Designing a nanobody against a staphylococcal THUMP domain

An arginine stands on a helix of the target, offering a charged tip for hydrogen bonds and a long stem for other side chains to lean against. The site follows this helix into a neighboring loop of the THUMP domain of a probable tRNA sulfurtransferase from Staphylococcus epidermidis. Every structure and binding effect here is computed, not measured.

The target sequence is NEIIQRLSKVYGIKSISPVIKIDKNEEKINQSAIQLSHDFEKGSTFKVDVKRVDKSFRLDTYELQRQVGGAILKENNNITVNVKNPDYEIKIEVRMDAIYIYEKV

The starting nanobody is QVQLQESGGGLVQAGGSLRLSCAASGISIKNEFTAWYRQTPGKQRERIAIILSEDDIAYVDSVKGRFTISRDDAKNTMYLQMNSLIPEDTAVYYCNLLVLRHGEWEEFWGRGTQVTVSS

Predicted starting complex, target first:
């Protein structure tokens, strides 16, 4: 809830999902992103944005974007990627204490 | 200029087989996500098969066991083997390439090839 309050104060964001906080477990990242994608409308588009505050995490930005994007695509046959004008954005923040995953619309 | 070109479509009797090919030029498909989609009139395009990696291939239920997606990196070509075809498989088939470059996704589509399955 504290993270939700801090993100809600960011001007320019139309809406965000509740933030999913997970330990630094690579499998849980995909599962959380897939869970968020269940709300995506058929025929919609998405992108994955990654911010790494903890630079020591094993997966870099490219690896996380590819892995999570692939997981979402595998689970959603009617969803595609669009970097320029996505309908949905999955945000992943790798911080020192945990990983935070949420959707920005 | 990146181009994807499908071939191998056509008219086939129910129970028959077709092999679709998609030749890529201007970009390598090696290590990229490759997929086949299909579209019937009035409906949105549906991804029916995708290769995420050699060990990570997925199909929609309606084609599992009948269709096989593959690729030949040396020929820079994607394939869709379609067996046991039924009239419901009638659609325009498109190949798709997703490339992650410099932290940005790029998406490329073929022009499509018609597959018509007669009863």
């Amino acid at each position: 809830n504290e993270i939700i309050q801090r993100l809600s104060k960011v001007y320019g964001i139309k809406s965000i999902s509740p933030v999913i906080k997970i330990d630094k477990n690579e499998e849980k990242i995909n599962q959380s992103a897939i869970q968020l994608s269940h709300d995506f409308e058929k025929g919609s588009t998405f992108k994955v944005d990654v911010k790494r505050v903890d630079k020591s995490f094993r997966l870099d930005t490219y690896e996380l974007q590819r892995q999570v994007g692939g997981a979402i695509l595998k689970e959603n046959n009617n969803i595609t990627v669009n970097v320029k004008n996505p309908d949905y954005e999955i945000k992943i923040e790798v911080r020192m204490d945990a990983i935070y995953i949420y959707e920005k619309v | 200029q990146v181009q994807l070109q499908e071939s191998g479509g056509g008219l086939v009797q129910a129970g028959g087989s077709l092999r679709l090919s998609c030749a890529a030029s201007g970009i390598s498909i090696k290590n990229e996500f490759t997929a086949w989609y299909r579209q019937t009139p009035g409906k949105q395009r549906e991804r029916i098969a995708i290769i995420l990696s050699e060990d990570d291939i997925a199909y929609v239920d309606s084609v599992k066991g009948r269709f096989t997606i593959s690729r030949d990196d040396a020929k820079n070509t994607m394939y869709l083997q379609m067996n046991s075809l039924i009239p419901e498989d009638t659609a325009v088939y498109y190949c798709n390439l997703l490339v992650l470059r410099h932290g940005e996704w790029e998406e490329f589509w073929g022009r499509g090839t018609q597959v018509t399955v007669s009863s």

Numbering runs sequentially along each chain, without an antibody scheme. At the start, the binder's CDR1 and CDR3 loops surround that arginine, Arg66, while CDR2 meets the target's Lys74 and the framework reaches the target's loop. Each round mutates the best design so far and is compared with it.

Is it true that Leu52 to Asn, with Gly103 to Asn, leaves binding about the same? No, predicted binding is far worse. Leu52 in CDR2 rests against the target's Gly70 and Lys74, and Gly103 in CDR3 makes a backbone hydrogen bond to the target's Gln65. The variant cannot be placed reliably, so neither mutation can be singled out, and both are dropped.

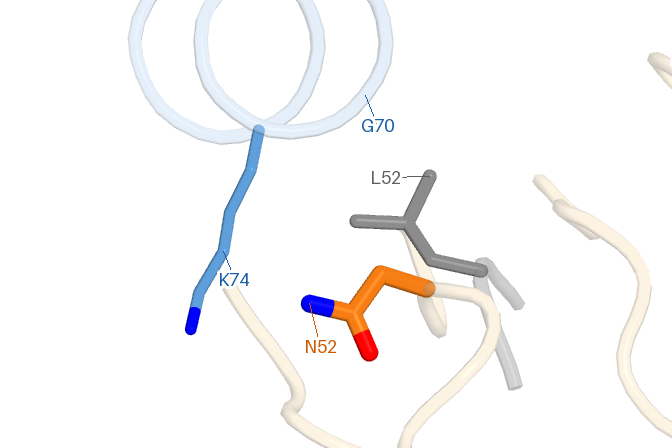
Leu52 to Asn near the target's Gly70 and Lys74, with the old side chain gray, the new one orange and target residues blue. Throughout, dashed lines are the polar contacts of just the one model drawn; the text counts only contacts that most of the models share.

If we change Gly103 to Arg, does binding go down? No, it is predicted to hold steady. The backbone bond to the target's Gln65 gives way to glancing contact with Thr61 and Gln65, suggesting that this bond matters little. The starting design stays.

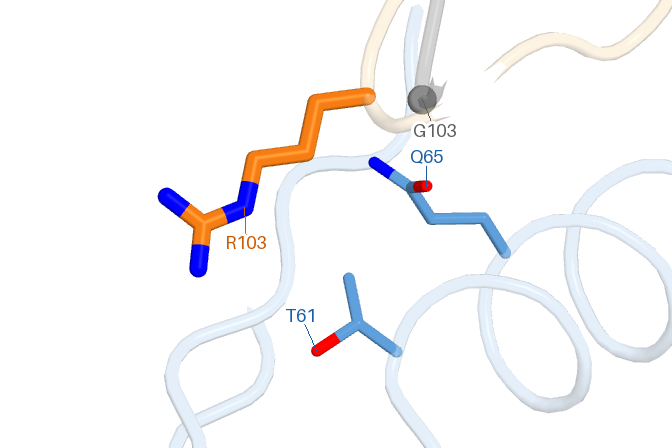
Gly103 to Arg near the target's Thr61 and Gln65.

Does Leu52 to Val damage the interface? No, modelled binding likely holds. Valine keeps contact with the target's Gly70 and gains a backbone hydrogen bond to Arg66. It leaves the target's Lys74, which the binder's Asp56 now leans against, and the binder's Arg47 loses its backbone bond to the target's Asn77. The changes seem to cancel, so Leu52 remains.

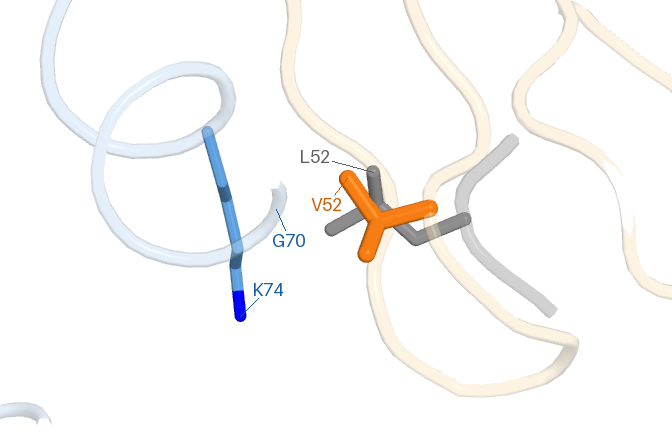
Leu52 to Val near the target's Gly70 and Lys74.

How does the binder fare with Ile50 to Leu and Glu107 to Asn? It is predicted to outperform the starting design, and both mutations are kept. Position 50 in CDR2 touches the target's Leu73 either way. In CDR3, Glu107 only grazes the target's Thr80 and Val81, whereas asparagine, whose amide can donate a hydrogen bond, engages the Val81 backbone. That bond is a plausible cause, though neither mutation is tried alone.

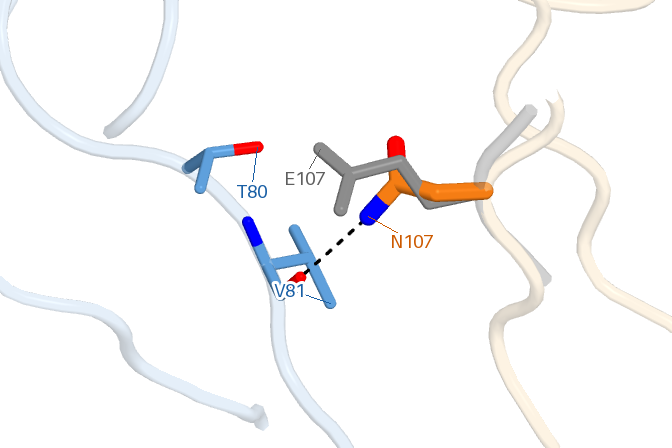
Glu107 to Asn near the target's Thr80 and Val81.

Does a variant with Leu98 to Tyr and Gly103 to Asn bind about as well as the best design so far? No, it is computed to bind worse and is set aside. Position 103 keeps its backbone bond to the target's Gln65. Tyr98 in CDR3 retains leucine's contact with the target's Val81 and reaches Leu73, which the binder's Phe33 no longer touches. The ring may crowd this patch, but Asn103 could also be responsible.

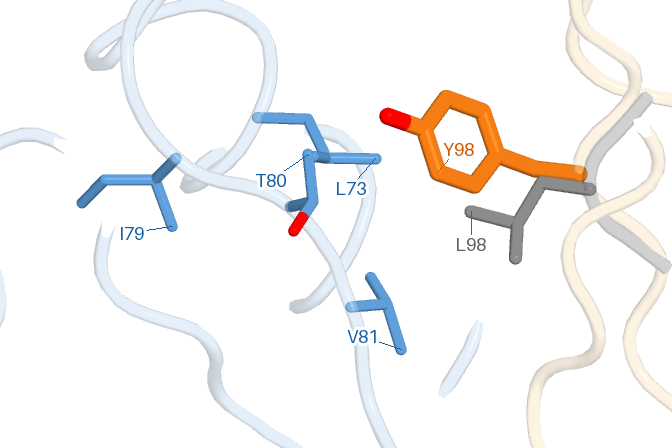
Leu98 to Tyr near the target's Leu73, Ile79, Thr80 and Val81.

Suppose we introduce Lys30 to Ala and Asn31 to Gly: does binding drop? No, the prediction is about level, and neither is adopted. In CDR1, position 30 makes no lasting target contact in either form. Position 31 bonds to the target's Arg66 through backbone atoms, an interaction that survives with glycine.

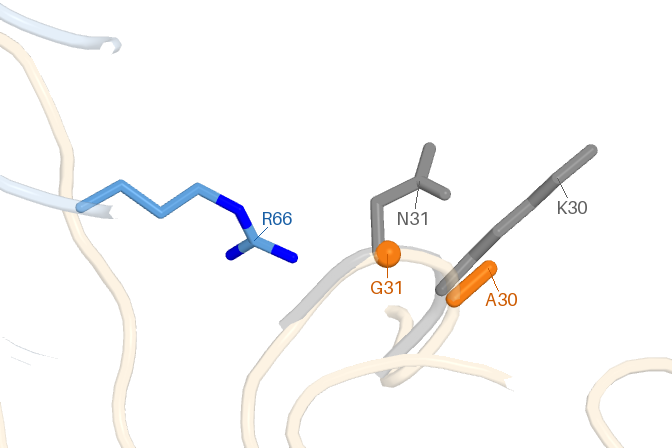
Lys30 to Ala and Asn31 to Gly near the target's Arg66.

Would Leu50 to Thr and Leu52 to Glu harm the interface? Yes, predicted binding suffers badly, and the leucines stay. Leu50 covers the target's Leu73, and Leu52 covers Gly70 and Lys74. No dependable pose emerges for the variant. Even with a lysine nearby to attract glutamate, this stretch of helix may need nonpolar cover.

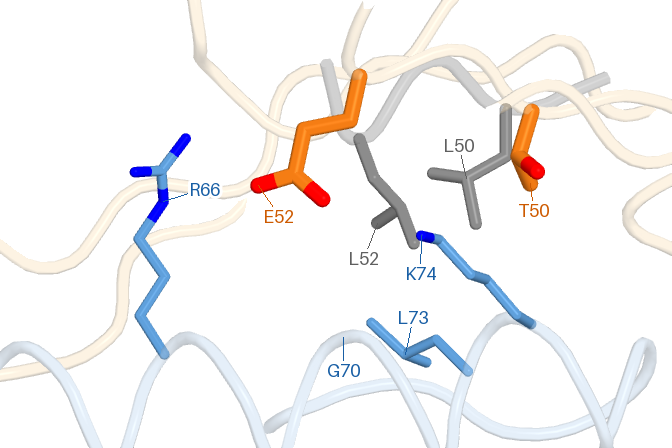
Leu50 to Thr and Leu52 to Glu near the target's Arg66, Gly70, Leu73 and Lys74.

What do Asn31 to Gln and Phe33 to Tyr do to this binder? The pair probably underperforms in the model and is discarded. Position 31 keeps its backbone bond to the target's Arg66. Tyr33 still lies against the target's Arg66 and Gly70 and adds a hydrogen bond to the Arg66 backbone, but loses phenylalanine's contact with Leu73. These contacts do not clearly explain the decline.

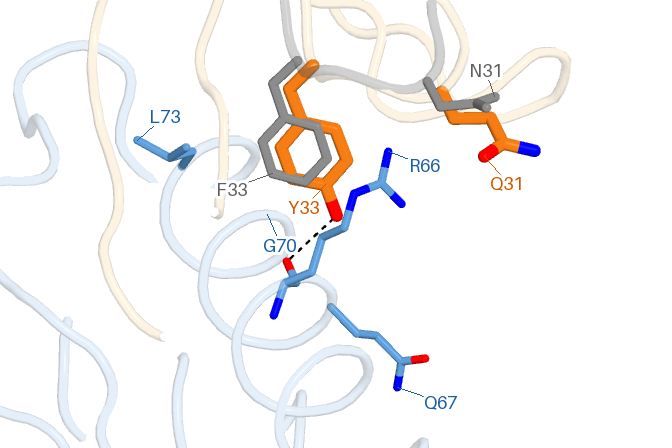
Asn31 to Gln and Phe33 to Tyr near the target's Arg66, Gln67, Gly70 and Leu73.

Is binding about equal after Leu100 to Ser? No, it is predicted to be better, and serine is carried forward. Leucine in CDR3 spreads across the target's Tyr62, Gln65 and Arg66, while serine trades those contacts for a hydrogen bond to Arg66. A small hydroxyl-bearing side chain apparently suits this polar spot better than greasy bulk.

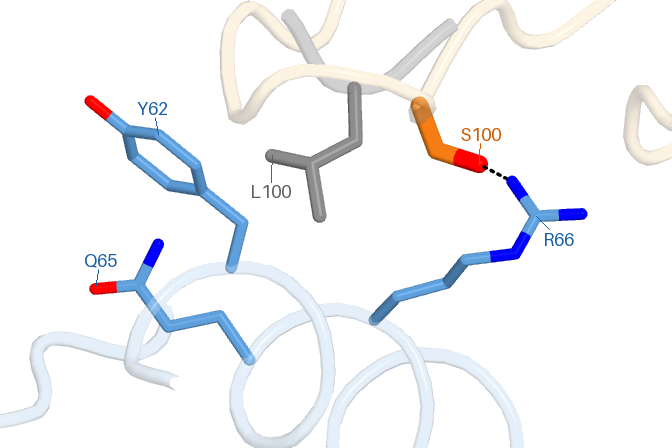
Leu100 to Ser near the target's Tyr62, Gln65 and Arg66.

With Ser100 in place, does Gly103 to Arg weaken binding? No, computed binding holds steady. Glycine now only brushes the target's Tyr62, and arginine settles against it. The added contact brings no clear benefit, so Gly103 remains.

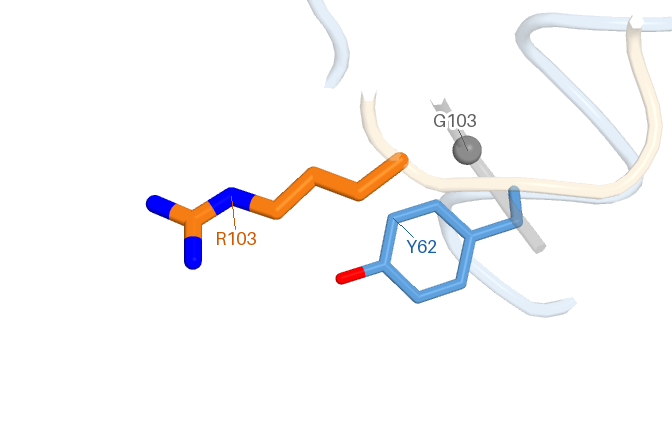
Gly103 to Arg near the target's Tyr62.

Is the interface hurt by Glu32 to Tyr together with Leu52 to Gln? Yes, binding is expected to fall sharply, and both are rejected. The mutations remove Glu32's salt bridge to the target's Arg66 and the leucine lying over the target's Gly70 and Lys74. Either loss could matter, and the variant's position is too uncertain to reveal new contacts.

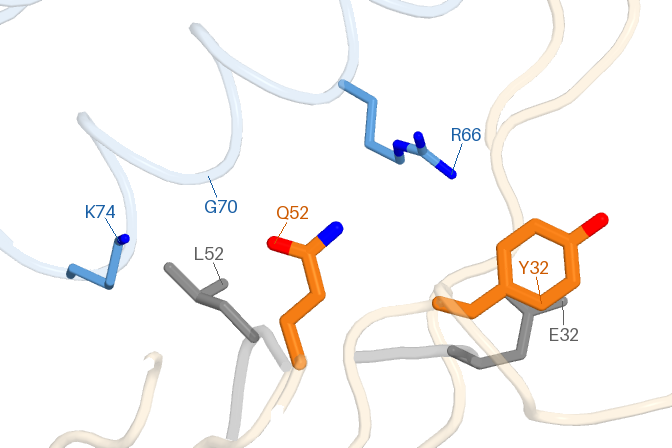
Glu32 to Tyr and Leu52 to Gln near the target's Arg66, Gly70 and Lys74.

How does a binder with Leu52 to Lys and His102 to Met compare? Its predicted binding is weaker, so it goes no further. Methionine meets the target's Tyr62 more fully than histidine does, but lysine gives up leucine's contacts and brings positive charge near the target's Arg66. The binder's Ser100 now bonds to that arginine only through backbone, and its Arg47 loses the backbone bond to the target's Asn77. Repulsion is a plausible cause.

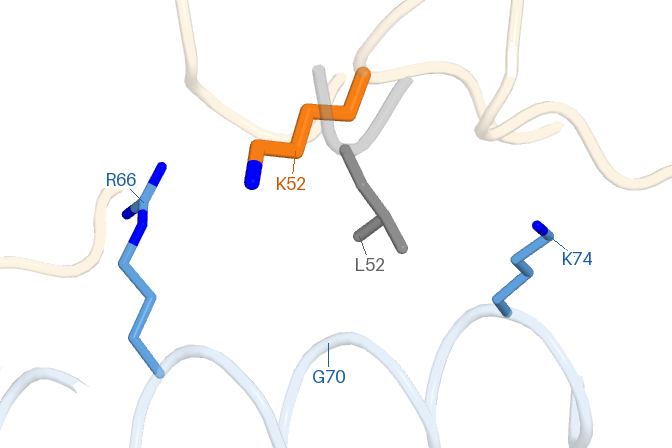
Leu52 to Lys near the target's Arg66, Gly70 and Lys74.

Is it fair to say that Ala58 to His and Arg101 to Gln make little difference? No, predicted binding improves, and both are kept. Histidine in CDR2 preserves alanine's contact with the target's Lys74 and adds a hydrogen bond to its backbone. Position 101 stays marginal, but glutamine removes a positive charge near the target's Arg66, against which the binder's Ser100 now nestles. Either mutation could contribute.

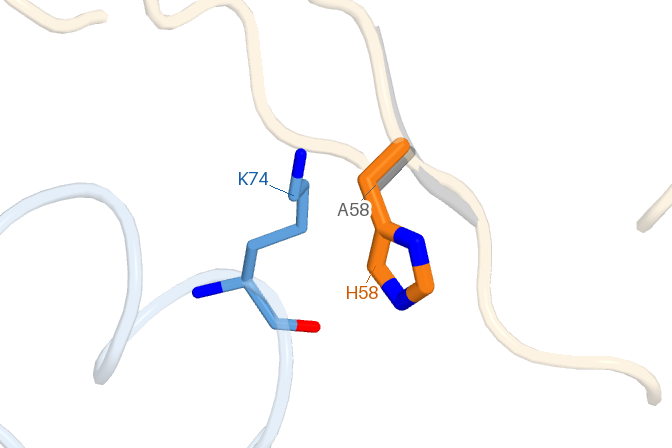
Ala58 to His near the target's Lys74.

If we make Ser100 to Gly and Trp105 to Phe, does binding go down? Yes, the computed drop is large, and neither is retained. Glycine loses serine's hydrogen bond to the target's Arg66 and merely skims Tyr62. Phenylalanine keeps tryptophan's contacts with the target's Gln65, Arg66 and Val81 but misses Val83. Both losses may count, and new contacts elsewhere fail to compensate.

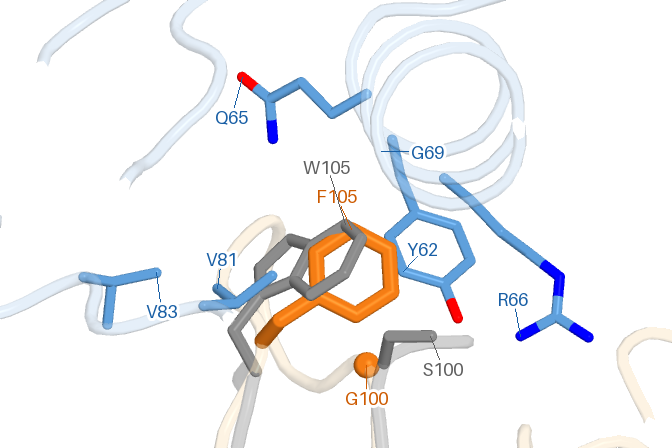
Ser100 to Gly and Trp105 to Phe near the target's Tyr62, Gln65, Arg66, Gly69, Val81 and Val83.

Does Leu98 to Gly damage the interface? Yes, modelled binding suffers greatly, so leucine stays. Contact from this position to the target's Val81 disappears. The binder's Trp105 shifts from the target's Val83 toward Leu73, and its Ser100 loses the hydrogen bond to the target's Arg66. Leu98 therefore seems to brace CDR3 as well as cover a nonpolar patch.

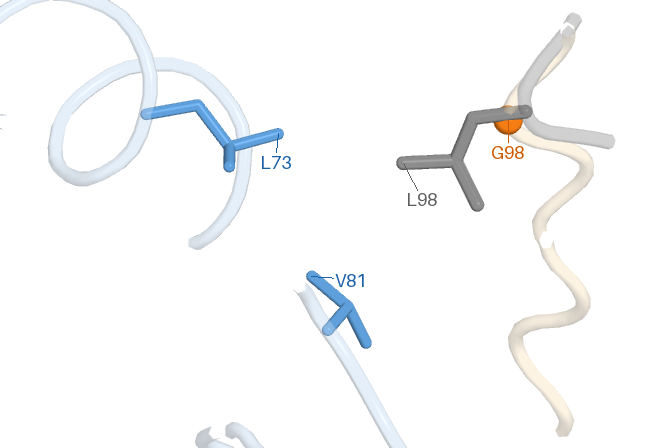
Leu98 to Gly near the target's Leu73 and Val81.

What is the effect of Glu32 to Asn with Ser100 to Leu? The variant probably underperforms in the prediction and is dropped. Position 32 has only faint contact with the target's Arg66 before and after. Leucine regains its contacts with the target's Tyr62, Gln65 and Arg66 but forfeits serine's hydrogen bond. That fits the earlier gain from serine alone, although Asn32 may play a part.

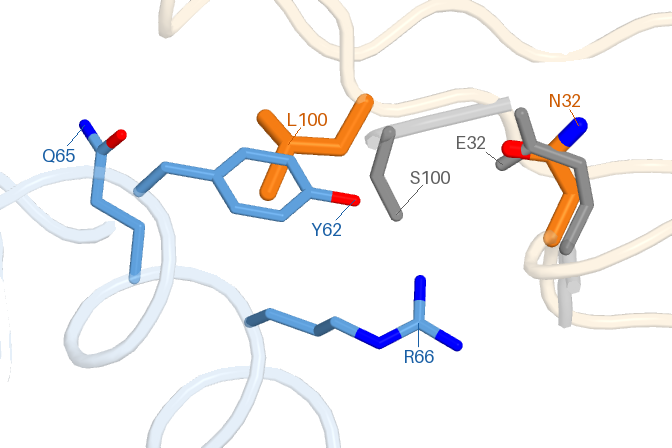
Glu32 to Asn and Ser100 to Leu near the target's Tyr62, Gln65 and Arg66.

The best design overall carries Ile50 to Leu, Ala58 to His, Leu100 to Ser, Arg101 to Gln and Glu107 to Asn. It is predicted to bind far better than the start, with a confidently modelled interface.

Its sequence is QVQLQESGGGLVQAGGSLRLSCAASGISIKNEFTAWYRQTPGKQRERIALILSEDDIHYVDSVKGRFTISRDDAKNTMYLQMNSLIPEDTAVYYCNLLVSQHGEWENFWGRGTQVTVSS

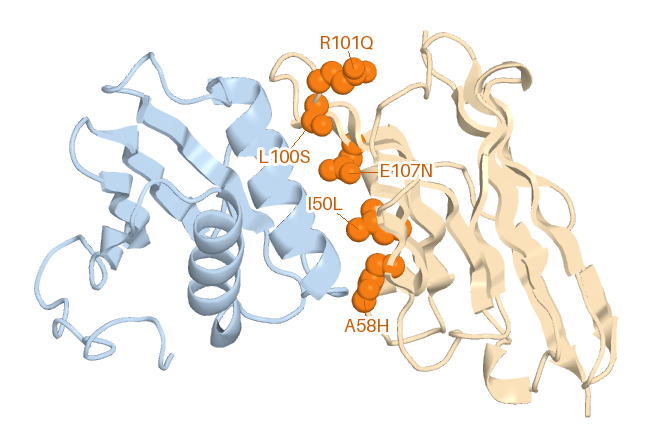
The whole final complex, with the target pale blue, the binder pale orange and side chains that differ from the start as orange spheres.

The predictions favor a binder with a nonpolar core and well-placed hydrogen bonds around it. The core uses Phe33 against the target's Arg66 and Gly70, Leu50 over Leu73, leucine or valine at 52 over Gly70, Leu98 against Val81, and the broad Trp105 ring reaching Val83. Around it, the target's Arg66 prefers a small polar serine at binder position 100, and the backbones of Lys74 and Val81 find partners in the binder's His58 and Asn107. The binder's Arg47 bonds to backbone where the target's helix runs into the loop, and its Asp56 pairs with Lys74, though neither is tested by mutation.

Binder positions 30, 31 and 103 tolerate some changes without predicted gain. The predictions argue against glycine at 98 and leucine at 100. From paired mutations only, they also argue against polar or charged side chains at 52, tyrosine at 33 or 98, and shrinking Ser100 and Trp105 together.